The binder, a nanobody, covers a patch of loops, strands and short helical stretches on a PRC-barrel domain-containing protein from Thermotogota. Every structure and binding effect here is a computer prediction and may be mistaken.

Target: METRLRWGAKVISSDGKNLGRLTRVVVHPVNNEVTHIVIEKGMFNRKAKLVPINSIYFAAPDEIRLRVKASEVEKLQDFEEIYFITGEGAEGRVTPVYWLRPVGDYAELYPLPSFSVSSNISEDSTAIEPGALIITAEDKEAGRVRSILLDETGHITHLVIEISSQGKKKEKLLPIDWVTEIEQSSVKVSASYIMLEKLPDKDE

Starting nanobody: QVQLQESGGGLVQPGGSLRLSCAASGTTFPIKFLGWYRQAPGKERELVASISIGGSAIYAESVEGRFTISRDNVKNTLYLQMNSLKPEDTAMYYCRDLRYNSWGQGTQVTVSS

Co-folded model of the target and the binder:
């Protein structure tokens, strides 16, 4: 049994409500396990939700159906949170701006107010962006990732990639064994461009 | 820092065979992805074959059926068995750690009558 996660697919709750579109896939790159998807509704980016992969009822190329209601999705963790960074009381990793002020015979660093954005995924995970670049073994750009195929345990079996072949855009089935590194905006592979062109077409 | 050292190159007649080796040092862990590249005079460096830690291999069309890539994860060593060599296989052959962009110094393979 094979699940296909295509960036841009419409995501529908169990009660039939449109929750937006798939915008990121969260992967543990070491074992190639997909743990979550990120969905966003609207252009103002106010409701990017982190949805566990086990909430998917089924996935077709243009549509993902969840087994949970829209109200349950609203309670899920946001993909990103904004932290206001002040001298005290703000949650954040590092204050990016300081100034010195005198304290007796010495000076202390005092942070200025600022903010940061952090994701709510684990440090060991990567949220793959739409259209992540395929980088060949010869360090050249070859195409972009369009969808991910999973087995029944949630592990990636293939990437569906879009490359130019003979002047036309074609989708190819790239085995996960060829993937050397997965990053937010790029995927490196152990194959040359010519080898990618020889992969089977997704629709063949 | 991983260091890679190729060996096994040389002069061979067309139809002959060579076995290249690439020894990795500077790490105790098996390198996840290794590859052989070659560069002929006046040409860009090209991928010949690559192999994952699990033994999954891919080959350039020009060498498929003639070359075999393999690895010994205990010794952290990469091999390229080259059979049925042709003059167009003449090149400097390089070993690469594909994740960290580490290269060996190269070993020359020359195929001529």
């Amino acid at each position: 049994m094979e699940t296909r996660l295509r960036w841009g697919a419409k995501v529908i709750s169990s009660d039939g409500k449109n929750l937006g579109r798939l915008t990121r896939v969260v992967v543990h790159p070491v074992n190639n396990e997909v743990t979550h998807i990120v969905i966003e509704k609207g252009m103002f980016n106010r409701k990017a939700k982190l949805v566990p992969i086990n909430s998917i009822y089924f996935a077709a190329p243009d549509e993902i159906r969840l087994r949970v209601k829209a109200s349950e999705v609203e309670k899920l963790q946001d993909f990103e949170e904004i932290y206001f960074i002040t001298g005290e009381g703000a949650e954040g990793r590092v204050t990016p701006v300081y100034w010195l002020r005198p304290v007796g015979d010495y000076a202390e660093l005092y942070p200025l107010p600022s903010f940061s954005v952090s994701s709510n995924i684990s440090e060991d995970s990567t949220a793959i962006e739409p259209g992540a670049l395929i980088i060949t073994a010869e360090d050249k750009e070859a195409g972009r990732v369009r969808s991910i195929l999973l087995d029944e345990t949630g592990h990636i079996t293939h990437l569906v990639i879009e490359i130019s072949s003979q002047g036309k855009k074609k989708e190819k089935l790239l085995p996960i064994d060829w993937v050397t590194e997965i990053e937010q905006s790029s995927v490196k592979v152990s194959a040359s461009y010519i080898m990618l062109e020889k992969l089977p077409d997704k629709d063949e | 820092q991983v260091q890679l050292q190729e060996s096994g190159g040389g002069l061979v007649q067309p139809g002959g065979s060579l076995r290249l080796s690439c020894a990795a040092s500077g790490t105790t862990f098996p390198i996840k992805f290794l590859g052989w590249y070659r560069q002929a005079p006046g040409k860009e460096r090209e991928l010949v074959a690559s192999i994952s830690i699990g033994g999954s291999a891919i080959y350039a069309e020009s060498v498929e059926g003639r070359f075999t890539i393999s690895r010994d994860n205990v010794k952290n060593t990469l091999y390229l068995q080259m059979n049925s060599l042709k003059p167009e296989d003449t090149a400097m052959y390089y070993c690469r750690d594909l994740r960290y962009n580490s290269w060996g110094q190269g070993t020359q393979v020359t195929v001529s009558s």

Numbering runs sequentially along each chain, with no antibody scheme. Every residue mentioned from 137 upward is the target's, and all edits are to the binder.

At the start, the binder's framework holds the target's A137–K140 loop through Y37, E44 and L47, while E61 pairs with the target's K198. Among the binding loops, F33 in CDR1 rests on T180, S50 and I58 in CDR2 meet S190, and R96 and L98 in CDR3 reach D139 and S190, respectively.

## Candidate 1: S50Y and Y59K

Problem: Briefly, what do S50Y and Y59K do to predicted binding?

Solution: They impair it greatly. In CDR2, S50 hydrogen-bonds to the target's S190 backbone, while Y59 only grazes M195. The candidate has no reliable modelled pose. A tyrosine ring may not fit where serine sits so close to the target, but the edits are not tested separately. The starting design remains the running best.

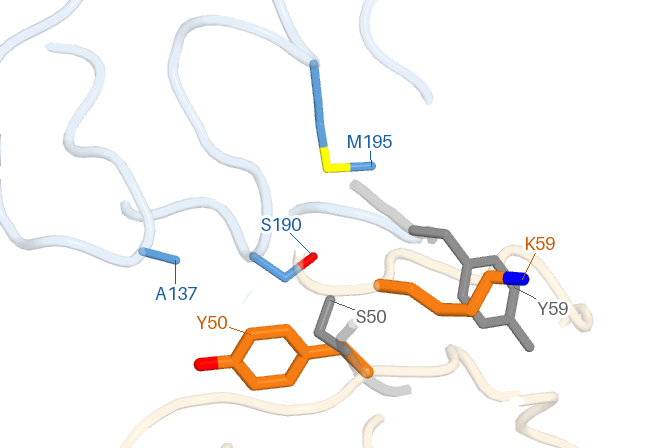
S50Y and Y59K near the target's A137, S190 and M195, with old side chains gray, new ones orange and target residues blue. Throughout, dashed lines are the polar contacts of just the one model drawn; a bond that most other predictions lack is treated as absent in the text.

## Candidate 2: F33H and L34W

Problem: Do F33H and L34W make this a better binder in the model?

Solution: Yes, they do. In CDR1, histidine keeps phenylalanine's contact with the target's T180 and adds a hydrogen bond to the D177 backbone. A ring with polar nitrogens plausibly suits a spot with exposed backbone nearby. Position 34 has no lasting target contact before or after, though it could matter indirectly. Both edits enter the running best.

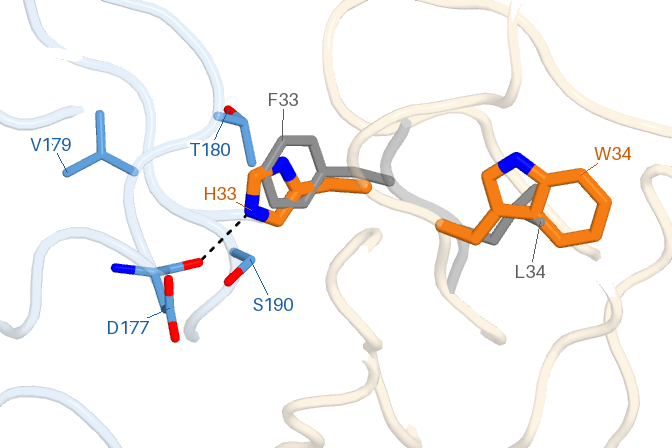
F33H and L34W with the target's D177, V179, T180 and S190.

## Candidate 3: R96S and R99V

Problem: Are R96S and R99V predicted to be deleterious to binding?

Solution: Yes, severely. In CDR3, R96 hydrogen-bonds to the target's A137 backbone and forms a salt bridge with D139, while R99 lies against T180. No convincing pose emerges for the candidate. Serine lacks the reach and charge to replace R96, a likely cause, although R99V may contribute. Both edits are dropped.

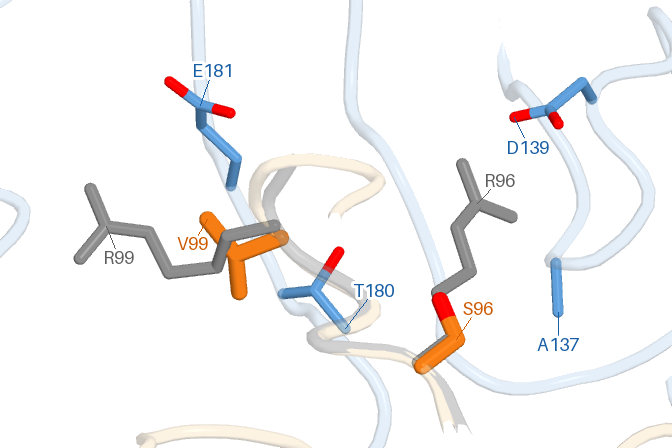
R96S and R99V, laid onto the earlier design's pose, near the target's A137, D139, T180 and E181.

## Candidate 4: H33D and L98Q

Problem: Is the H33D, L98Q variant expected to hold onto the target as well as the running best?

Solution: No, far less well. The edits replace the CDR1 ring that meets the target's T180 and D177, and the CDR3 leucine that rests on S190. The model cannot place this candidate with confidence. Aspartate could be repelled by D177, and glutamine makes a nonpolar contact polar, so either may be responsible. Neither is kept.

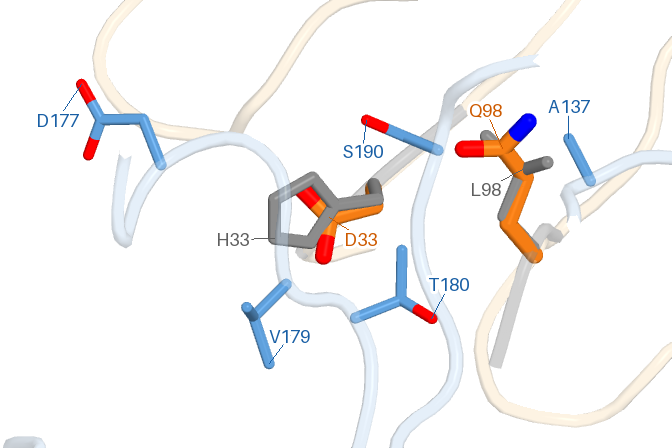
H33D and L98Q, laid onto the earlier design's pose, with the target's A137, D177, V179, T180 and S190.

## Candidate 5: I58T and L98Y

Problem: Would the I58T, L98Y variant be predicted to bind less well than the running best?

Solution: Yes, much less well. I58 in CDR2 leans on the target's hydrophobic W178 and M195, and L98 on S190. The candidate's position on the target is uncertain. Threonine offers less nonpolar surface, and tyrosine may be too bulky, but their effects cannot be separated. The running best stands.

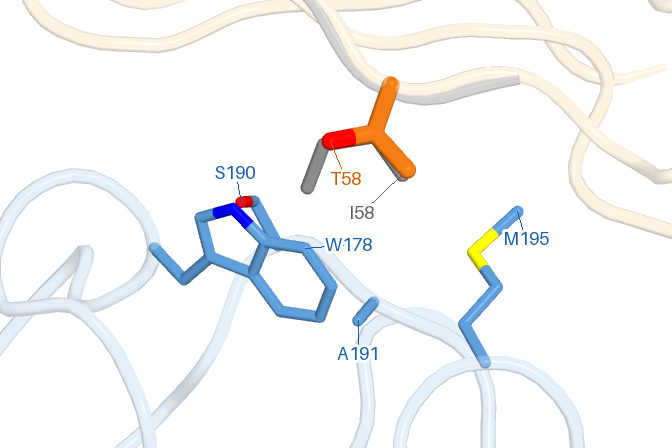
I58T, laid onto the earlier design's pose, beside the target's W178, S190, A191 and M195.

## Candidate 6: G54S

Problem: Is computed binding worse or better with G54S?

Solution: Better. G54 in CDR2 makes no stable contact with the target, whereas serine hydrogen-bonds to D177. A small hydroxyl group is a natural donor for an aspartate, and this lone edit probably gains by supplying one. S54 joins the running best.

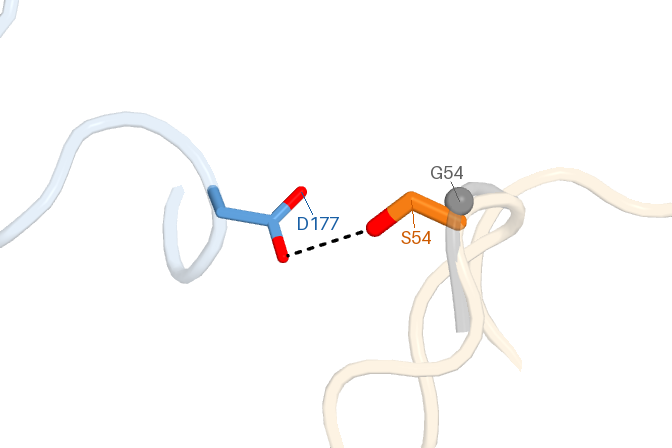
G54S beside the target's D177.

## Candidate 7: I58P and R99K

Problem: In brief, how do I58P and R99K affect predicted binding?

Solution: They improve it. Proline sits against the target's W178 and M195 as isoleucine does, and lysine, like arginine, only brushes T180 and E181. The contact changes lie elsewhere in CDR2: the binder's S50 settles against S190, and S56 switches its hydrogen bond from D177 to W178. Proline's rigid ring may adjust the local backbone, though the gain belongs to the pair. Both edits are carried forward.

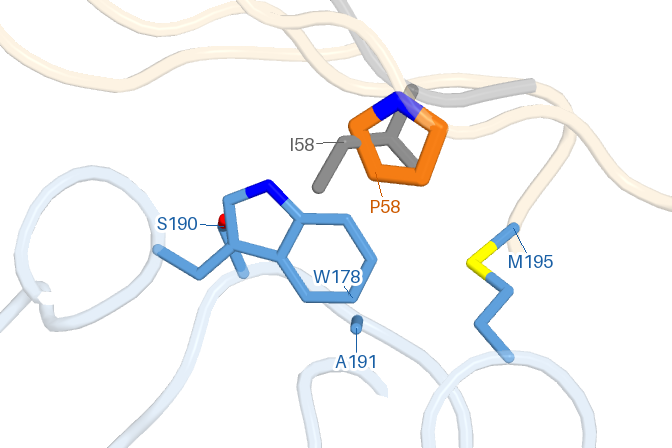
I58P with the target's W178, S190, A191 and M195.

## Candidate 8: L98T

Problem: Does L98T make this a better binder, as modelled?

Solution: No, a much worse one. Leucine presses against the target's S190, while threonine makes only glancing contact with S190 and T180. The shorter, more polar side chain apparently cannot fill this space between CDR3 and the target. L98 stays.

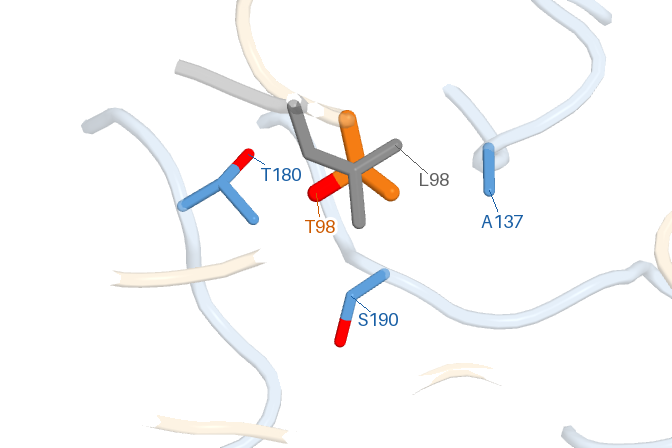
L98T near the target's A137, T180 and S190.

## Candidate 9: L98G

Problem: Is L98G deleterious to predicted binding?

Solution: Yes, strongly. Glycine gives up leucine's contact with the target's S190 and scarcely reaches T180. The binder's L47 gains contact with A137, but this does not compensate. Together with L98T, the result suggests that position 98 needs nonpolar bulk. The edit is discarded.

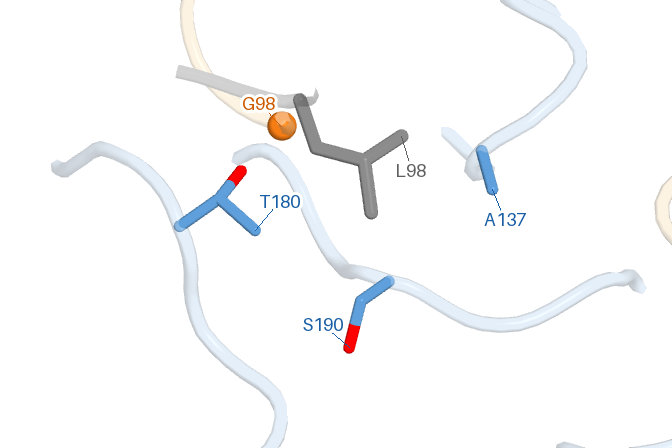
L98G with the target's A137, T180 and S190.

## Candidate 10: S52D and K99R

Problem: Does the S52D, K99R variant still hold onto the target as well as before in the prediction?

Solution: No, it holds on far less well. S52 in CDR2 hydrogen-bonds to the target's D177, while K99 is marginal to the interface. The candidate finds no dependable pose. Earlier running bests carry R99, so suspicion falls on S52D, which would set one negative charge against another. Neither edit is retained.

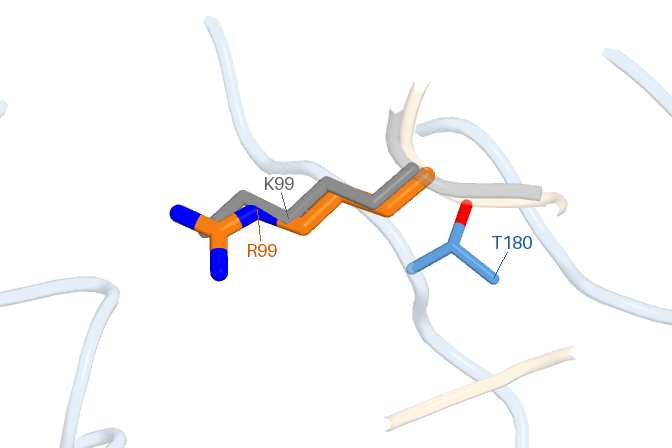
K99R, laid onto the earlier design's pose, near the target's T180.

## Candidate 11: S50D

Problem: Would the S50D variant be expected to bind less well than the running best?

Solution: Yes, by a wide margin. S50 fits against the target's S190 and hydrogen-bonds to its backbone. With aspartate, the modelled complex is unreliable. A charge is probably costly to bury here, and with the earlier tyrosine result this suggests a site for something small and neutral. S50 stays.

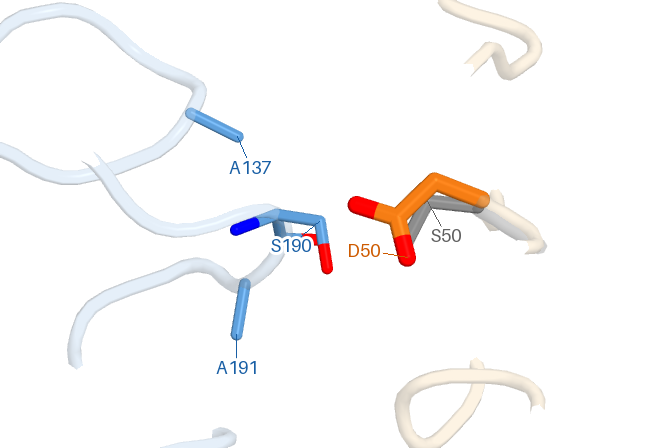
S50D, laid onto the earlier design's pose, with the target's A137, S190 and A191.

## Candidate 12: S52G and K99I

Problem: Is predicted binding worse or better with S52G and K99I?

Solution: Much worse. Glycine loses serine's hydrogen bond to the target's D177, and the binder's H33 loses its bond to the D177 backbone. Isoleucine makes fuller contact with T180 than lysine does. The weakened hold on D177 seems to outweigh that, although neither edit is tested alone. The running best is unchanged.

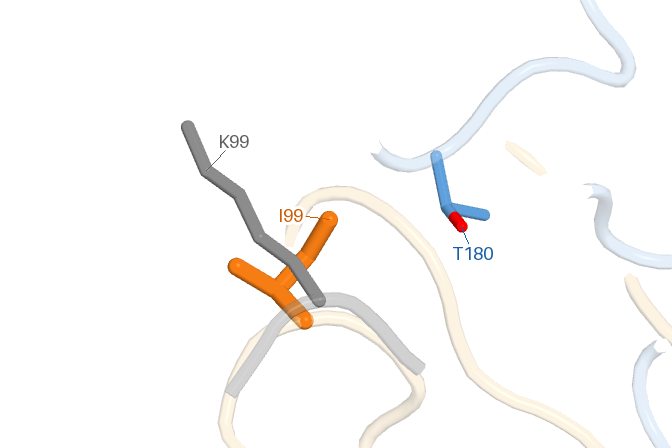
K99I beside the target's T180.

## Candidate 13: P58R and L98S

Problem: Briefly, what is the computed effect of P58R and L98S on binding?

Solution: They impair it badly. P58 rests on the target's W178 and M195, and L98 on S190. No trustworthy pose results. Arginine brings a long, charged chain to a hydrophobic patch, while serine shrinks position 98, as the unfavorable threonine and glycine do. Either could explain the loss, and both are dropped.

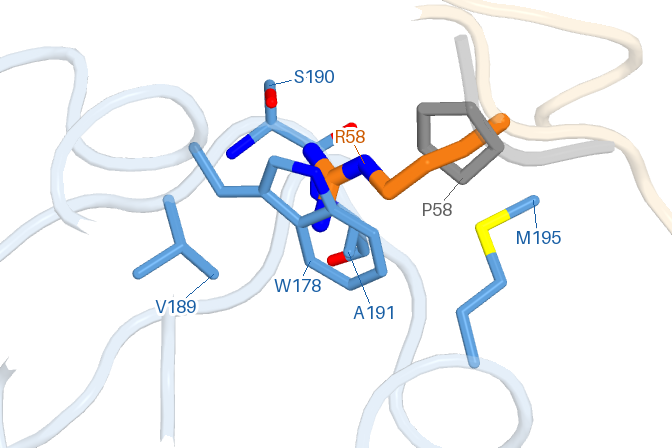
P58R, laid onto the earlier design's pose, among the target's W178, V189, S190, A191 and M195.

## Candidate 14: S54G and P58I

Problem: Do S54G and P58I make this a better binder in the prediction?

Solution: No, a worse one. Both restore starting residues in CDR2. Glycine forfeits the hydrogen bond to the target's D177. Isoleucine still meets W178 and M195, but the binder's S56 no longer bonds to W178. This fits the idea that S54 supplies a useful donor and P58 helps position S56, without showing each one's share. S54 and P58 stay.

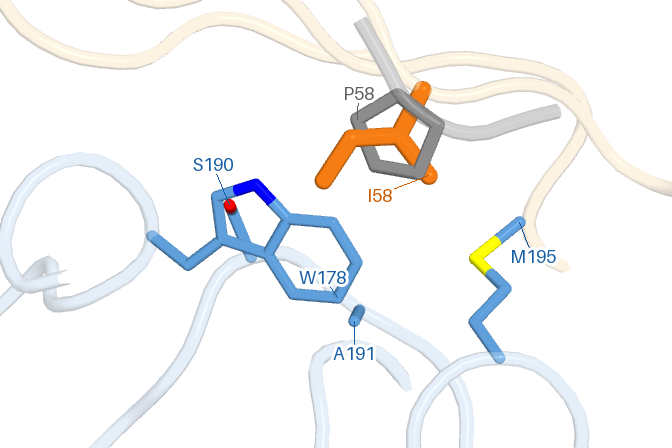
P58I with the target's W178, S190, A191 and M195.

## Candidate 15: F29D and L98I

Problem: Are F29D and L98I deleterious to modelled binding?

Solution: No, they are advantageous. Isoleucine keeps leucine's contact with the target's S190 and also reaches A137. Elsewhere on the binder, H33 gains contact with S190 but loses its bond to the D177 backbone, and E64 forms a salt bridge with the target's K198. Isoleucine may fit better by offering the same nonpolar bulk in a different shape. Position 29 in CDR1 has no persistent target contact either way, so contacts cannot explain any part it plays. Both edits enter the running best.

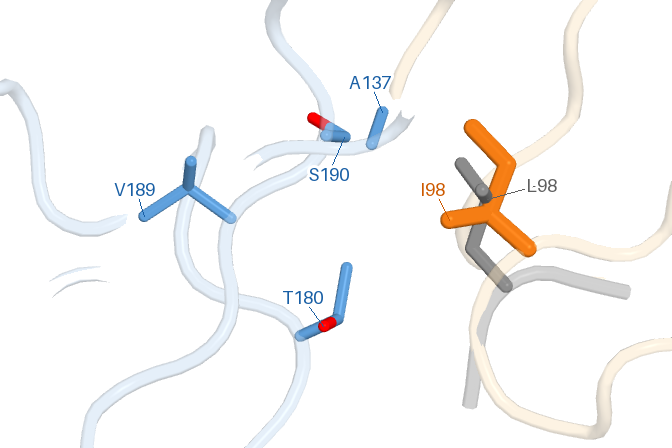
L98I with the target's A137, T180, V189 and S190.

## Candidate 16: S54G and R96W

Problem: Is the S54G, R96W variant predicted to hold onto the target as well as before?

Solution: No, far less well. Tryptophan lies against the target's A137 but loses arginine's backbone hydrogen bond there and its salt bridge with D139. The binder's Y37 also loses its bond to A137, and E44 its salt bridge with K140. Glycine only skims D177, where serine hydrogen-bonds. S56 gains contact with D177, and H33 trades a bond to the V179 backbone for one to the D177 backbone. The loosened grip on the A137–K140 loop probably adds to the cost of losing S54. Neither edit is kept.

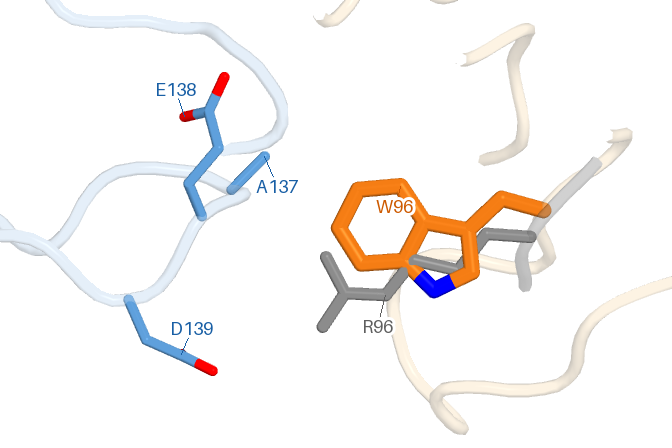
R96W beside the target's A137, E138 and D139.

## What this target wants

The best design overall is candidate 15, which carries F29D, F33H, L34W, G54S, I58P, L98I and R99K. It is predicted to bind far better than the start, with a confidently modelled interface.

Final nanobody: QVQLQESGGGLVQPGGSLRLSCAASGTTDPIKHWGWYRQAPGKERELVASISISGSAPYAESVEGRFTISRDNVKNTLYLQMNSLKPEDTAMYYCRDIKYNSWGQGTQVTVSS

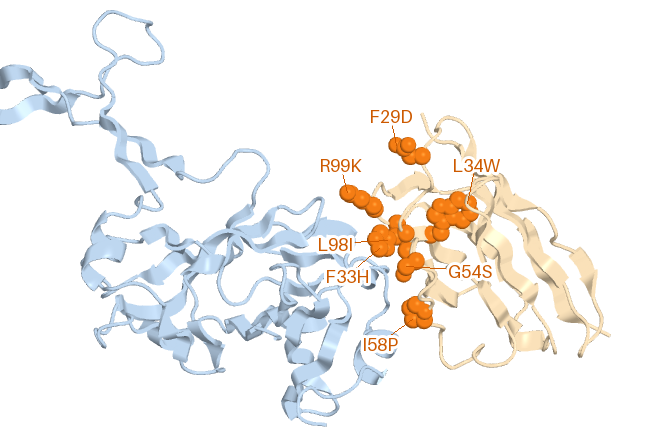
The whole final complex, with the target pale blue, the binder pale orange and side chains that differ from the start as orange spheres.

Along the target's A137–K140 loop, the predictions favor a long, positive side chain at binder position 96, where arginine reaches D139 and the A137 backbone. The framework's Y37, E44 and L47 also hold this loop, and E64 pairs with K198, though none of these is edited.

Around the target's D177 and W178, they favor small hydrogen-bonding side chains, with serine at 52, 54 and 56. Position 58 suits a compact nonpolar residue against W178 and M195, with proline in the best design. Around T180 and S190, they favor a polar ring at 33, a small neutral serine at 50, and isoleucine or leucine at 98.

The predictions argue against shrinking position 98 or putting aspartate at 50. Less certainly, because the evidence comes from paired edits, they also disfavor acidic residues facing D177, bulky rings at 50 or 98, polar or charged residues at 58, and giving up R96.